The target is a CBS domain-containing protein from Gammaproteobacteria.

Target sequence: MKQFSLYDADRVDQLVRPAYFEQLSGDSSAMVVFTDFRVYEPLVIDGTTTAIETENMMKRSHVRLKLVIDSQGSFQGVIALDDLSNSEVIKKVAEGYNREELQVADMMRKRQDLKVFDFHELETMTVSDVLEVLRQYGHQHCLVVEREHHQIRGVISASDIARKLKMDISIQRPPKFAELYLSSLHR

Starting design, a 65-residue minibinder: SIEEQLDKFTKEELQDFQFILIMKIFEARREVEVTEDNYDELIEKAARKALAEIKELIKKRRAAQ

This is the structural model for those sequences.
Amino acid sequence: MKQFSLYDADRVDQLVRPAYFEQLSGDSSAMVVFTDFRVYEPLVIDGTTTAIETENMMKRSHVRLKLVIDSQGSFQGVIALDDLSNSEVIKKVAEGYNREELQVADMMRKRQDLKVFDFHELETMTVSDVLEVLRQYGHQHCLVVEREHHQIRGVISASDIARKLKMDISIQRPPKFAELYLSSLHR
Amino acid sequence: SIEEQLDKFTKEELQDFQFILIMKIFEARREVEVTEDNYDELIEKAARKALAEIKELIKKRRAAQ
């Protein structure tokens, strides 16, 4: 006869959390903050989708970056919510575009204009190294590629680092200041 | 307040503030273990240091124009 039963919780009051890393620090491997597309599906959008529809979708879903693909599924560039701002749209209208016909492909940062991390170099970098590169680059997000295979392996962003740091500091309860300051870009 | 000053920043300036703040938090954590008792003070101190640094960066950018 099997002895499998339920038990009273009694004095069981300790929560176990995932063993991320002991604490996120500037010396941590960049790989702990890397979004690996072999694990997480990349967020994509067709380049012919209108800019207006895309901005609405991204705002509603709280998505800040999408990878732009063509009808063959081939990578063409990236679109960030900031690229769809009213000021960017006005620039395109001034060039002669029709506002309601603007497409993601017209607004995106094109593949040939992007800077990317090399995956194998990223394996040797720390979180502090990544943050400094992103700051000098001037963008929140940067793709990670495996250059020898011409493959986009993932993405790394200051926003994801900030979110992970906020979670790490506030594992027992969220700190008010960290939430306010680290999330300031969501305005 | 810090919040009032952040409300006046452009998107680019807020992005710079976030990067600088993360770095200041890492610096502070090297010297003091974050605890339930000190994390609000530690984060606020880091935010004030980051604010001071971003103000200097903005000043340099204006001087370069």

Both the structures and the changes in affinity described here are computed by a prediction model, and no experiment has confirmed any of them.

What happens when two mutations on the binder's helix 2, Q15->A and R29->E, are made together in the starting design, the first incumbent?

Result: Predicted affinity falls, and the incumbent stays. Before the change, Q15 rests against the target's Q140 and L185, while R29 packs on Q23, hydrogen-bonds to the backbone of L24 and forms a salt bridge with D168. The model no longer places the new design with confidence, so its contacts can't be read. Putting an acid near D168 probably hurts, but this pair can't separate that from the loss of Q15's side chain.

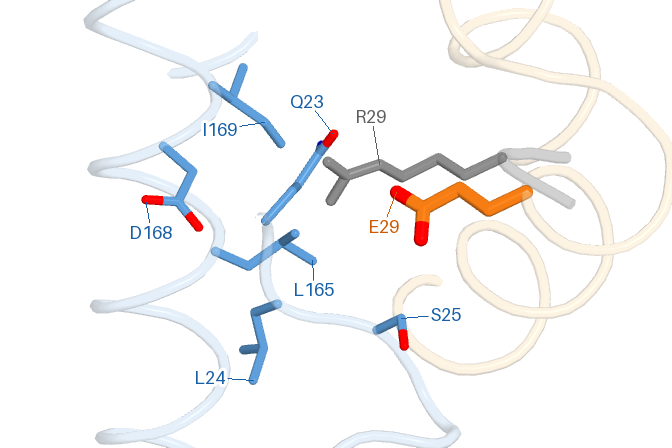
Close-up of R29->E near the target's Q23, L24, S25, L165, D168 and I169 (blue), with the old side chain in gray and the new one in orange. Dashes in these pictures mark polar contacts in a single prediction; a bond that most other predictions lack is treated as absent in the text.

Does a slightly larger side chain suit helix 3 of the binder, where A47->V is the only mutation?

Result: Predicted affinity stays about level, so the incumbent is kept. A47 touches the target's Y181; V47 holds no steady contact there, and Q15 also loses its contact with L185. The contacts alone would suggest a loss, and they don't explain why the prediction hardly moves. Perhaps this small contact matters little.

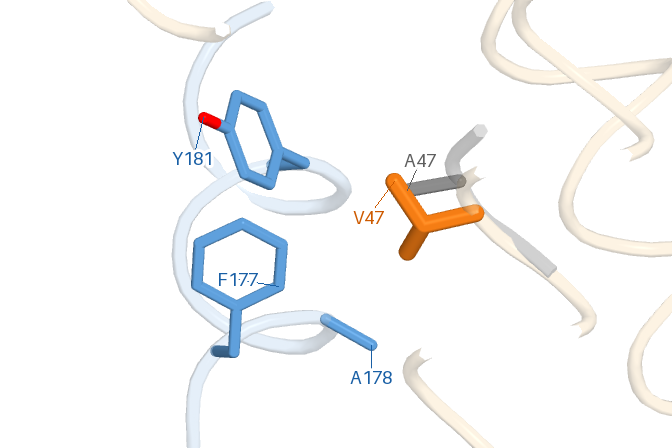
Close-up of A47->V beside the target's F177, A178 and Y181.

How does the design respond to I2->V + E3->K, two neighboring mutations near the start of helix 1?

Result: There is little change in predicted affinity, and the incumbent remains in place. V2 still packs on the target's Y181, as I2 does. K3 gives up E3's contact with L180. Elsewhere, Q18 gains A158 while Q15 loses L185. Valine is greasy like isoleucine, which may be why it keeps its place against the tyrosine; the pair doesn't show what each mutation does alone.

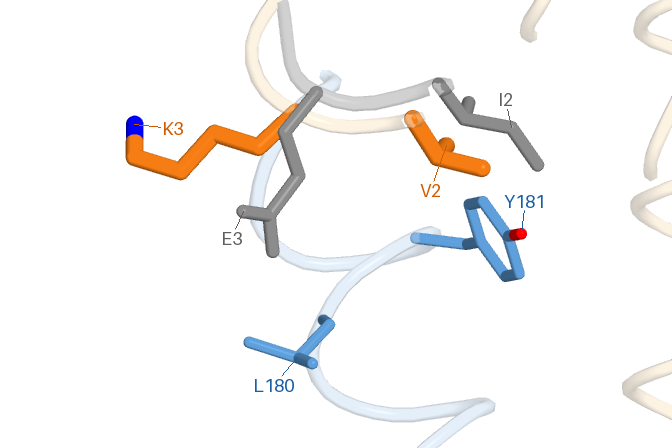
Close-up of I2->V and E3->K beside the target's L180 and Y181.

Can methionine serve at two positions at once, with F19->M on helix 2 and I43->M on helix 3?

Result: The design comes out roughly even with the incumbent in predicted affinity, and neither mutation is carried forward. F19 packs on the target's L131, L134, R135 and A158; M19 keeps all of these but L131. On helix 3, I43 touches F177 and A178, whereas M43 touches P175 and A178. F26 also loses L131. Methionine is greasy enough to replace much of the old packing, which may offset what is lost.

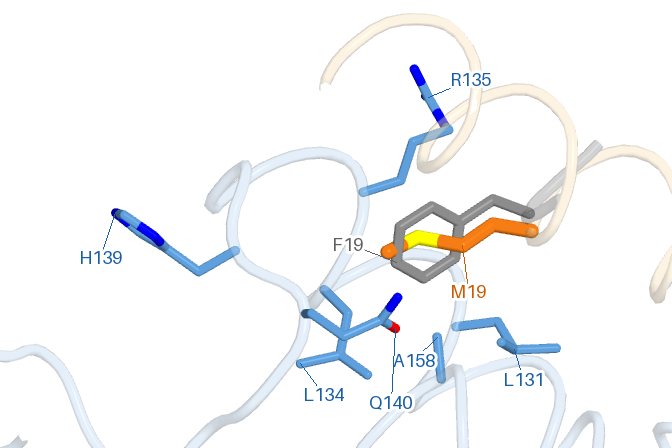
Close-up of F19->M among the target's L131, L134, R135, H139, Q140 and A158.

What if helix 2 takes isoleucine instead, as F19->I, while helix 3 again carries I43->M?

Result: Predicted affinity rises, and this design becomes the incumbent with both mutations. I19 touches the same four residues as F19: L131, L134, R135 and A158. M43 keeps A178 but not F177, and M23 trades S128 for E132. The previous design also had M43, so the comparison favors isoleucine over methionine at position 19, perhaps because I19 retains L131. The gain over the starting design still belongs to the pair.

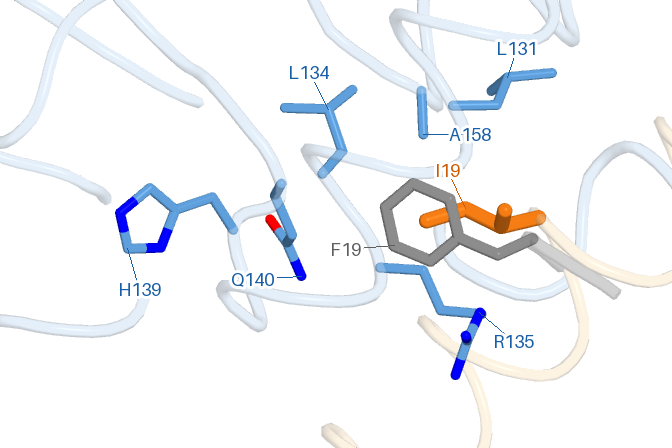
Close-up of F19->I among the target's L131, L134, R135, H139, Q140 and A158.

How well does the incumbent take L6->I on helix 1 together with I22->R on helix 2?

Result: Predicted affinity falls sharply, and both mutations are dropped. L6 packs on the target's Y181, and I22 sits among L131, I161, A162 and L165. With the changes, the model finds no placement it trusts. A charged arginine is a poor match for that greasy pocket, which is the likelier source of trouble, though L6->I isn't tested alone.

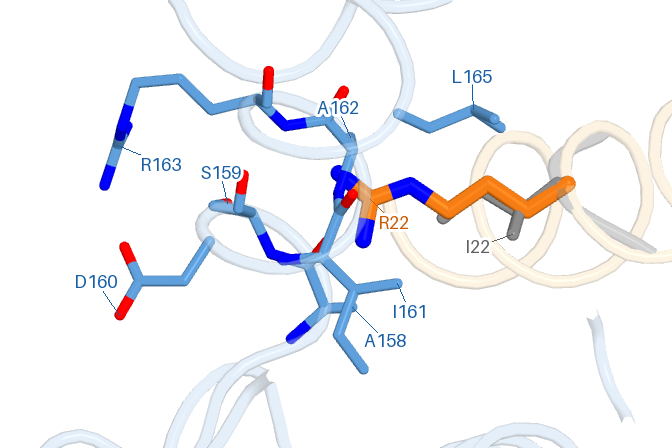
Close-up of I22->R, laid onto the earlier design's pose, near the target's A158, S159, D160, I161, A162, R163 and L165.

Helix 2 now receives I19->W + F26->N. Does a bulky aromatic at one position work with a polar side chain at the other?

Result: It does not in this prediction: affinity drops by a large margin, and the incumbent holds. I19 covers the target's L131, L134, R135 and A158, while F26 covers L24, S25, G26, V127 and L165. The new design has no reliable pose. Tryptophan may be too big for its site and asparagine too polar for its own, but the two can't be judged separately.

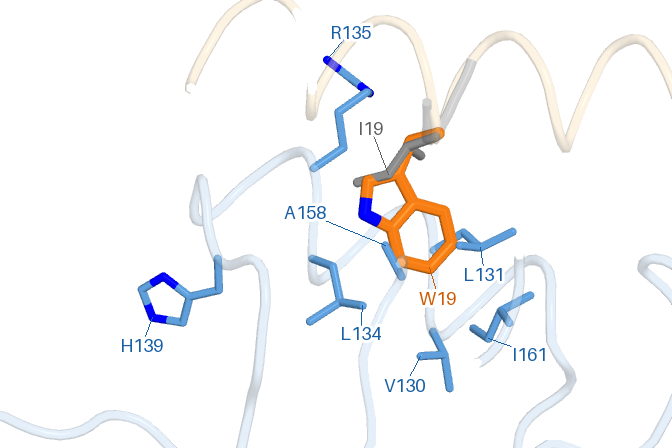
Close-up of I19->W, laid onto the earlier design's pose, near the target's V130, L131, L134, R135, H139, A158 and I161.

What does R29->E do by itself, on helix 2 of the current incumbent?

Result: Predicted affinity falls, so R29 stays. This arginine hydrogen-bonds to the backbone of the target's L24 and pairs with D168. E29 makes only marginal contact with Q23, L24 and S25. The likely reason is charge: an acid can't form a salt bridge with aspartate and would tend to repel it. Here the mutation stands alone, so the loss is its own.

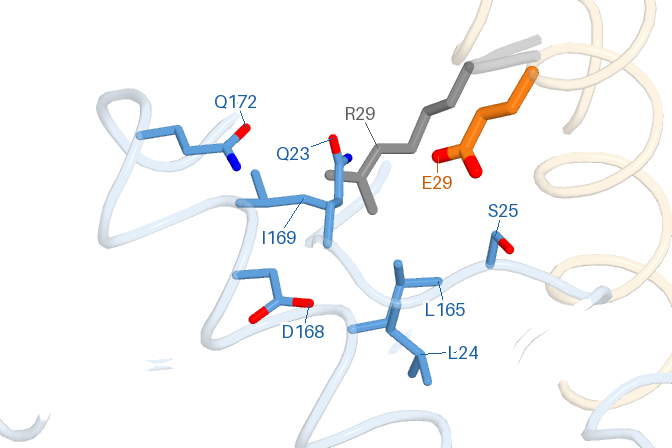
Close-up of R29->E near the target's Q23, L24, S25, L165, D168, I169 and Q172.

Would a greasy residue do at that position, with R29->L joined by M23->H, also on helix 2?

Result: This design is predicted to bind less well than the incumbent, which is retained. L29 only grazes the target's Q23, L24 and L165, and the hydrogen bond to L24's backbone and the salt bridge with D168 are gone. H23 keeps L131 but exchanges E132 for S128. Losing a charge partner for D168 plausibly costs something, although the share due to M23->H is unknown.

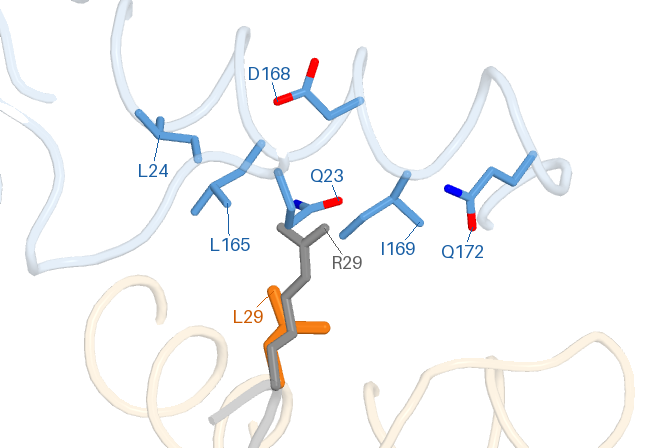
Close-up of R29->L near the target's Q23, L24, L165, D168, I169 and Q172.

Is a smaller side chain of similar shape enough at position 19 of helix 2, as I19->V?

Result: Predicted affinity falls, and I19 is kept. The isoleucine reaches the target's L131, L134, R135 and A158; valine holds only L131 and R135. Both are greasy, so size is the probable difference: valine is one carbon shorter and seems to leave part of the site unfilled.

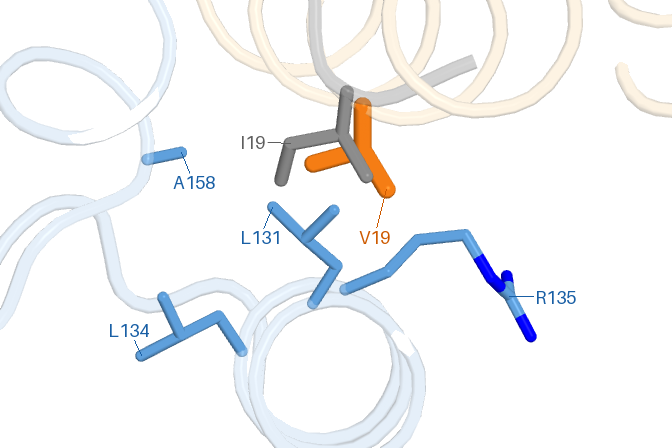
Close-up of I19->V among the target's L131, L134, R135 and A158.

What follows from bringing phenylalanine back with I19->F, alongside Q18->E next to it on helix 2?

Result: There is a large fall in predicted affinity, and the incumbent is unchanged. Q18 packs on the target's A162 and L185 and hydrogen-bonds to the backbone of L182, while I19 makes its usual four contacts. Afterward, no pose is dependable. The starting design carried F19 with a confident pose, so the new charge at position 18 is a suspect, but the pair leaves this unproven.

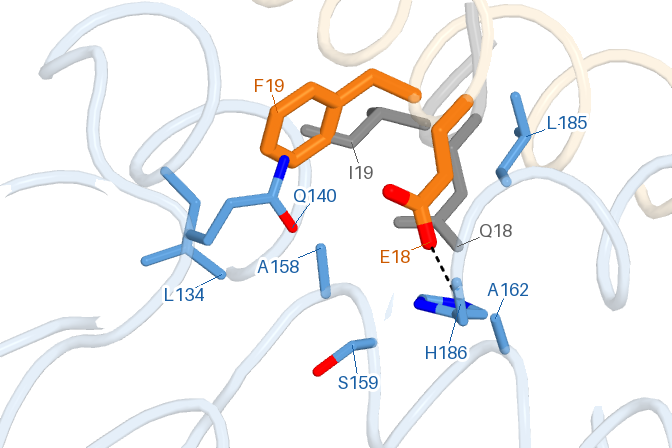
Close-up of I19->F and Q18->E near the target's L134, Q140, A158, S159, A162, L185 and H186.

Can an aromatic ring with a hydroxyl group fill the same position, as I19->Y?

Result: Predicted affinity falls again, leaving isoleucine in place. Y19 gains a hydrogen bond to the target's E132 and still packs on L131 and R135, but it loses L134 and A158. Around it, F17 picks up Y181 and Q18 picks up A158, while M23 loses both L131 and E132. The larger, more polar side chain seems to disturb greasy packing that its new hydrogen bond doesn't repay.

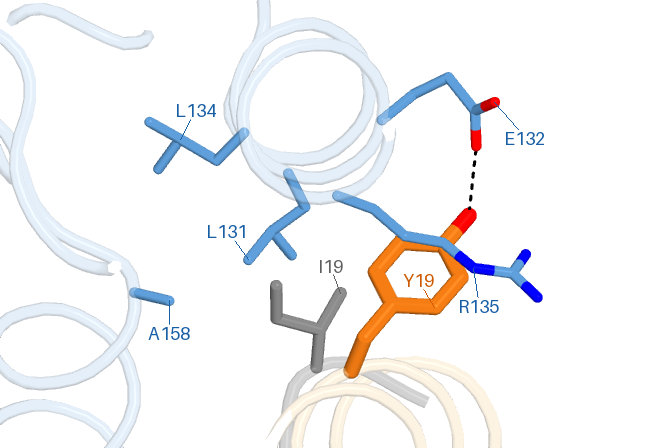
Close-up of I19->Y among the target's L131, E132, L134, R135 and A158.

How does the incumbent fare with Q5->E on helix 1 and F26->L on helix 2?

Result: Predicted affinity rises, and both mutations join the incumbent. Position 5 has no steady target contact before or after. L26 keeps the target's L24, S25 and L165 but gives up G26 and V127. The whole pose shifts, with Q15's backbone now hydrogen-bonding to Q140 and R29 packing on L165 and I169. Leucine remains greasy, which suits L165, but the shift and the pairing leave the cause of the gain open.

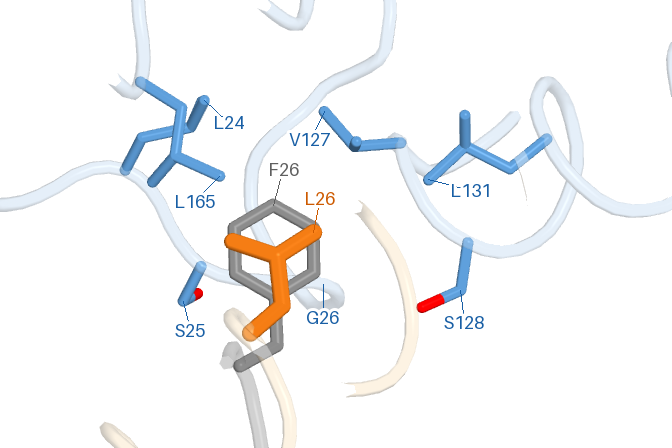
Close-up of F26->L near the target's L24, S25, G26, V127, S128, L131 and L165.

Does it matter if an acid on helix 2 is made one carbon longer, with D16->E alone?

Result: Predicted affinity rises by a large margin, and E16 enters the incumbent. D16 comes only marginally near the target's G138, whereas E16 packs on R135 and forms a salt bridge with it. The charge is the same, so the added reach is the likely reason. I22 also gains A158 and R29 loses Q23. The binder's R61 now lies close to R135, a pairing of like charges that should be unfavorable.

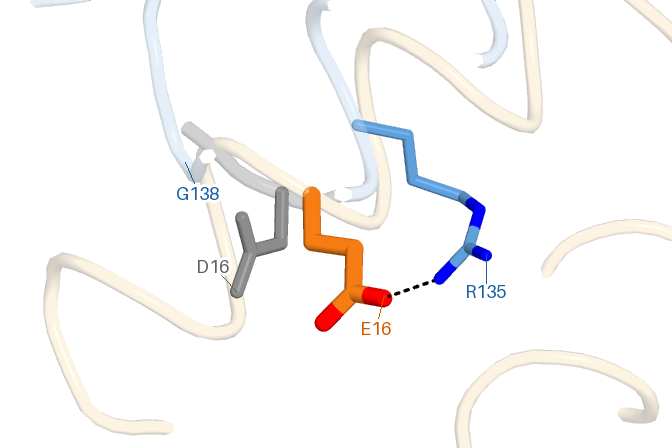
Close-up of D16->E near the target's R135 and G138.

What becomes of the design when R30->Y replaces a charged residue on helix 2 with an aromatic one?

Result: Predicted affinity falls steeply, and R30 is retained. This arginine forms a salt bridge with the target's D27, which neutral tyrosine can't replace. The model also loses confidence in the pose, so the missing charge is a reasonable explanation rather than a demonstrated one.

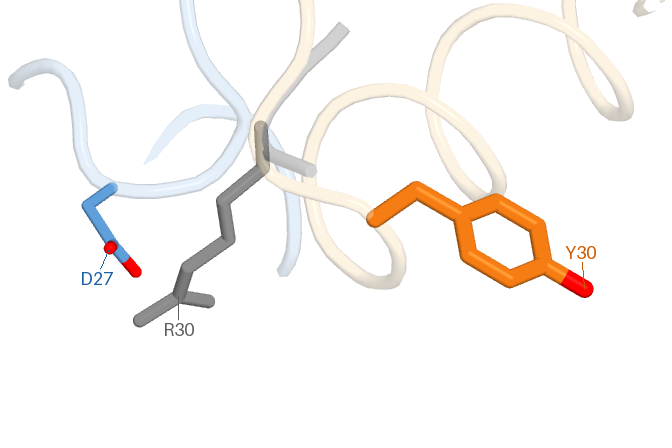
Close-up of R30->Y, laid onto the earlier design's pose, near the target's D27.

Which design stands at the end? It is the one carrying Q5->E + D16->E + F19->I + F26->L + I43->M, with predicted affinity far above the starting design's.

Final design: SIEEELDKFTKEELQEFQIILIMKILEARREVEVTEDNYDELMEKAARKALAEIKELIKKRRAAQ

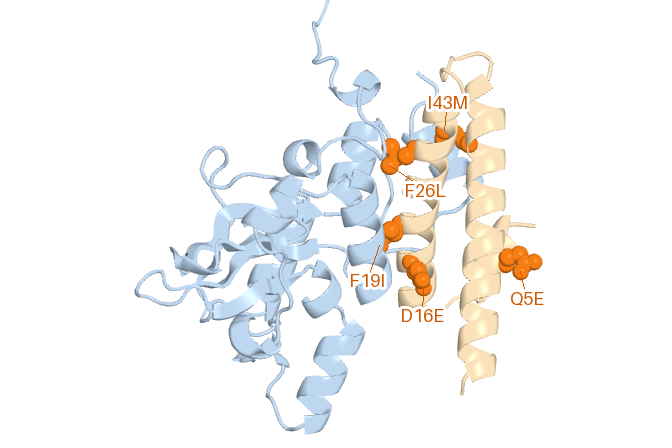
The whole final complex, with the target in pale blue, the binder in pale orange and the side chains that differ from the start as orange spheres.

What, then, does this target want from a binder? The predictions favor a helix 2 that places greasy side chains against the target's L131, L134, A158, A162 and L165, with charges matched around them. At position 19, isoleucine does best: valine and tyrosine each lose contacts and rank lower, methionine trails it in a matched comparison, and tryptophan and phenylalanine fail only in pairs. Position 22 appears to need a greasy residue, and leucine serves at 26, though those lessons come from paired mutations.

For charge, the clearest gain is glutamate at 16, which reaches R135. Arginine at 30 faces D27, and arginine is also favored at 29, where an acid is worse even alone. K11 pairs with D82 in the final design but is never varied. Positions 2, 3 and 47 look more tolerant of the changes tried. The things to avoid are an acid at 29, the loss of arginine at 30 and, more tentatively, a charge at 18 or 22.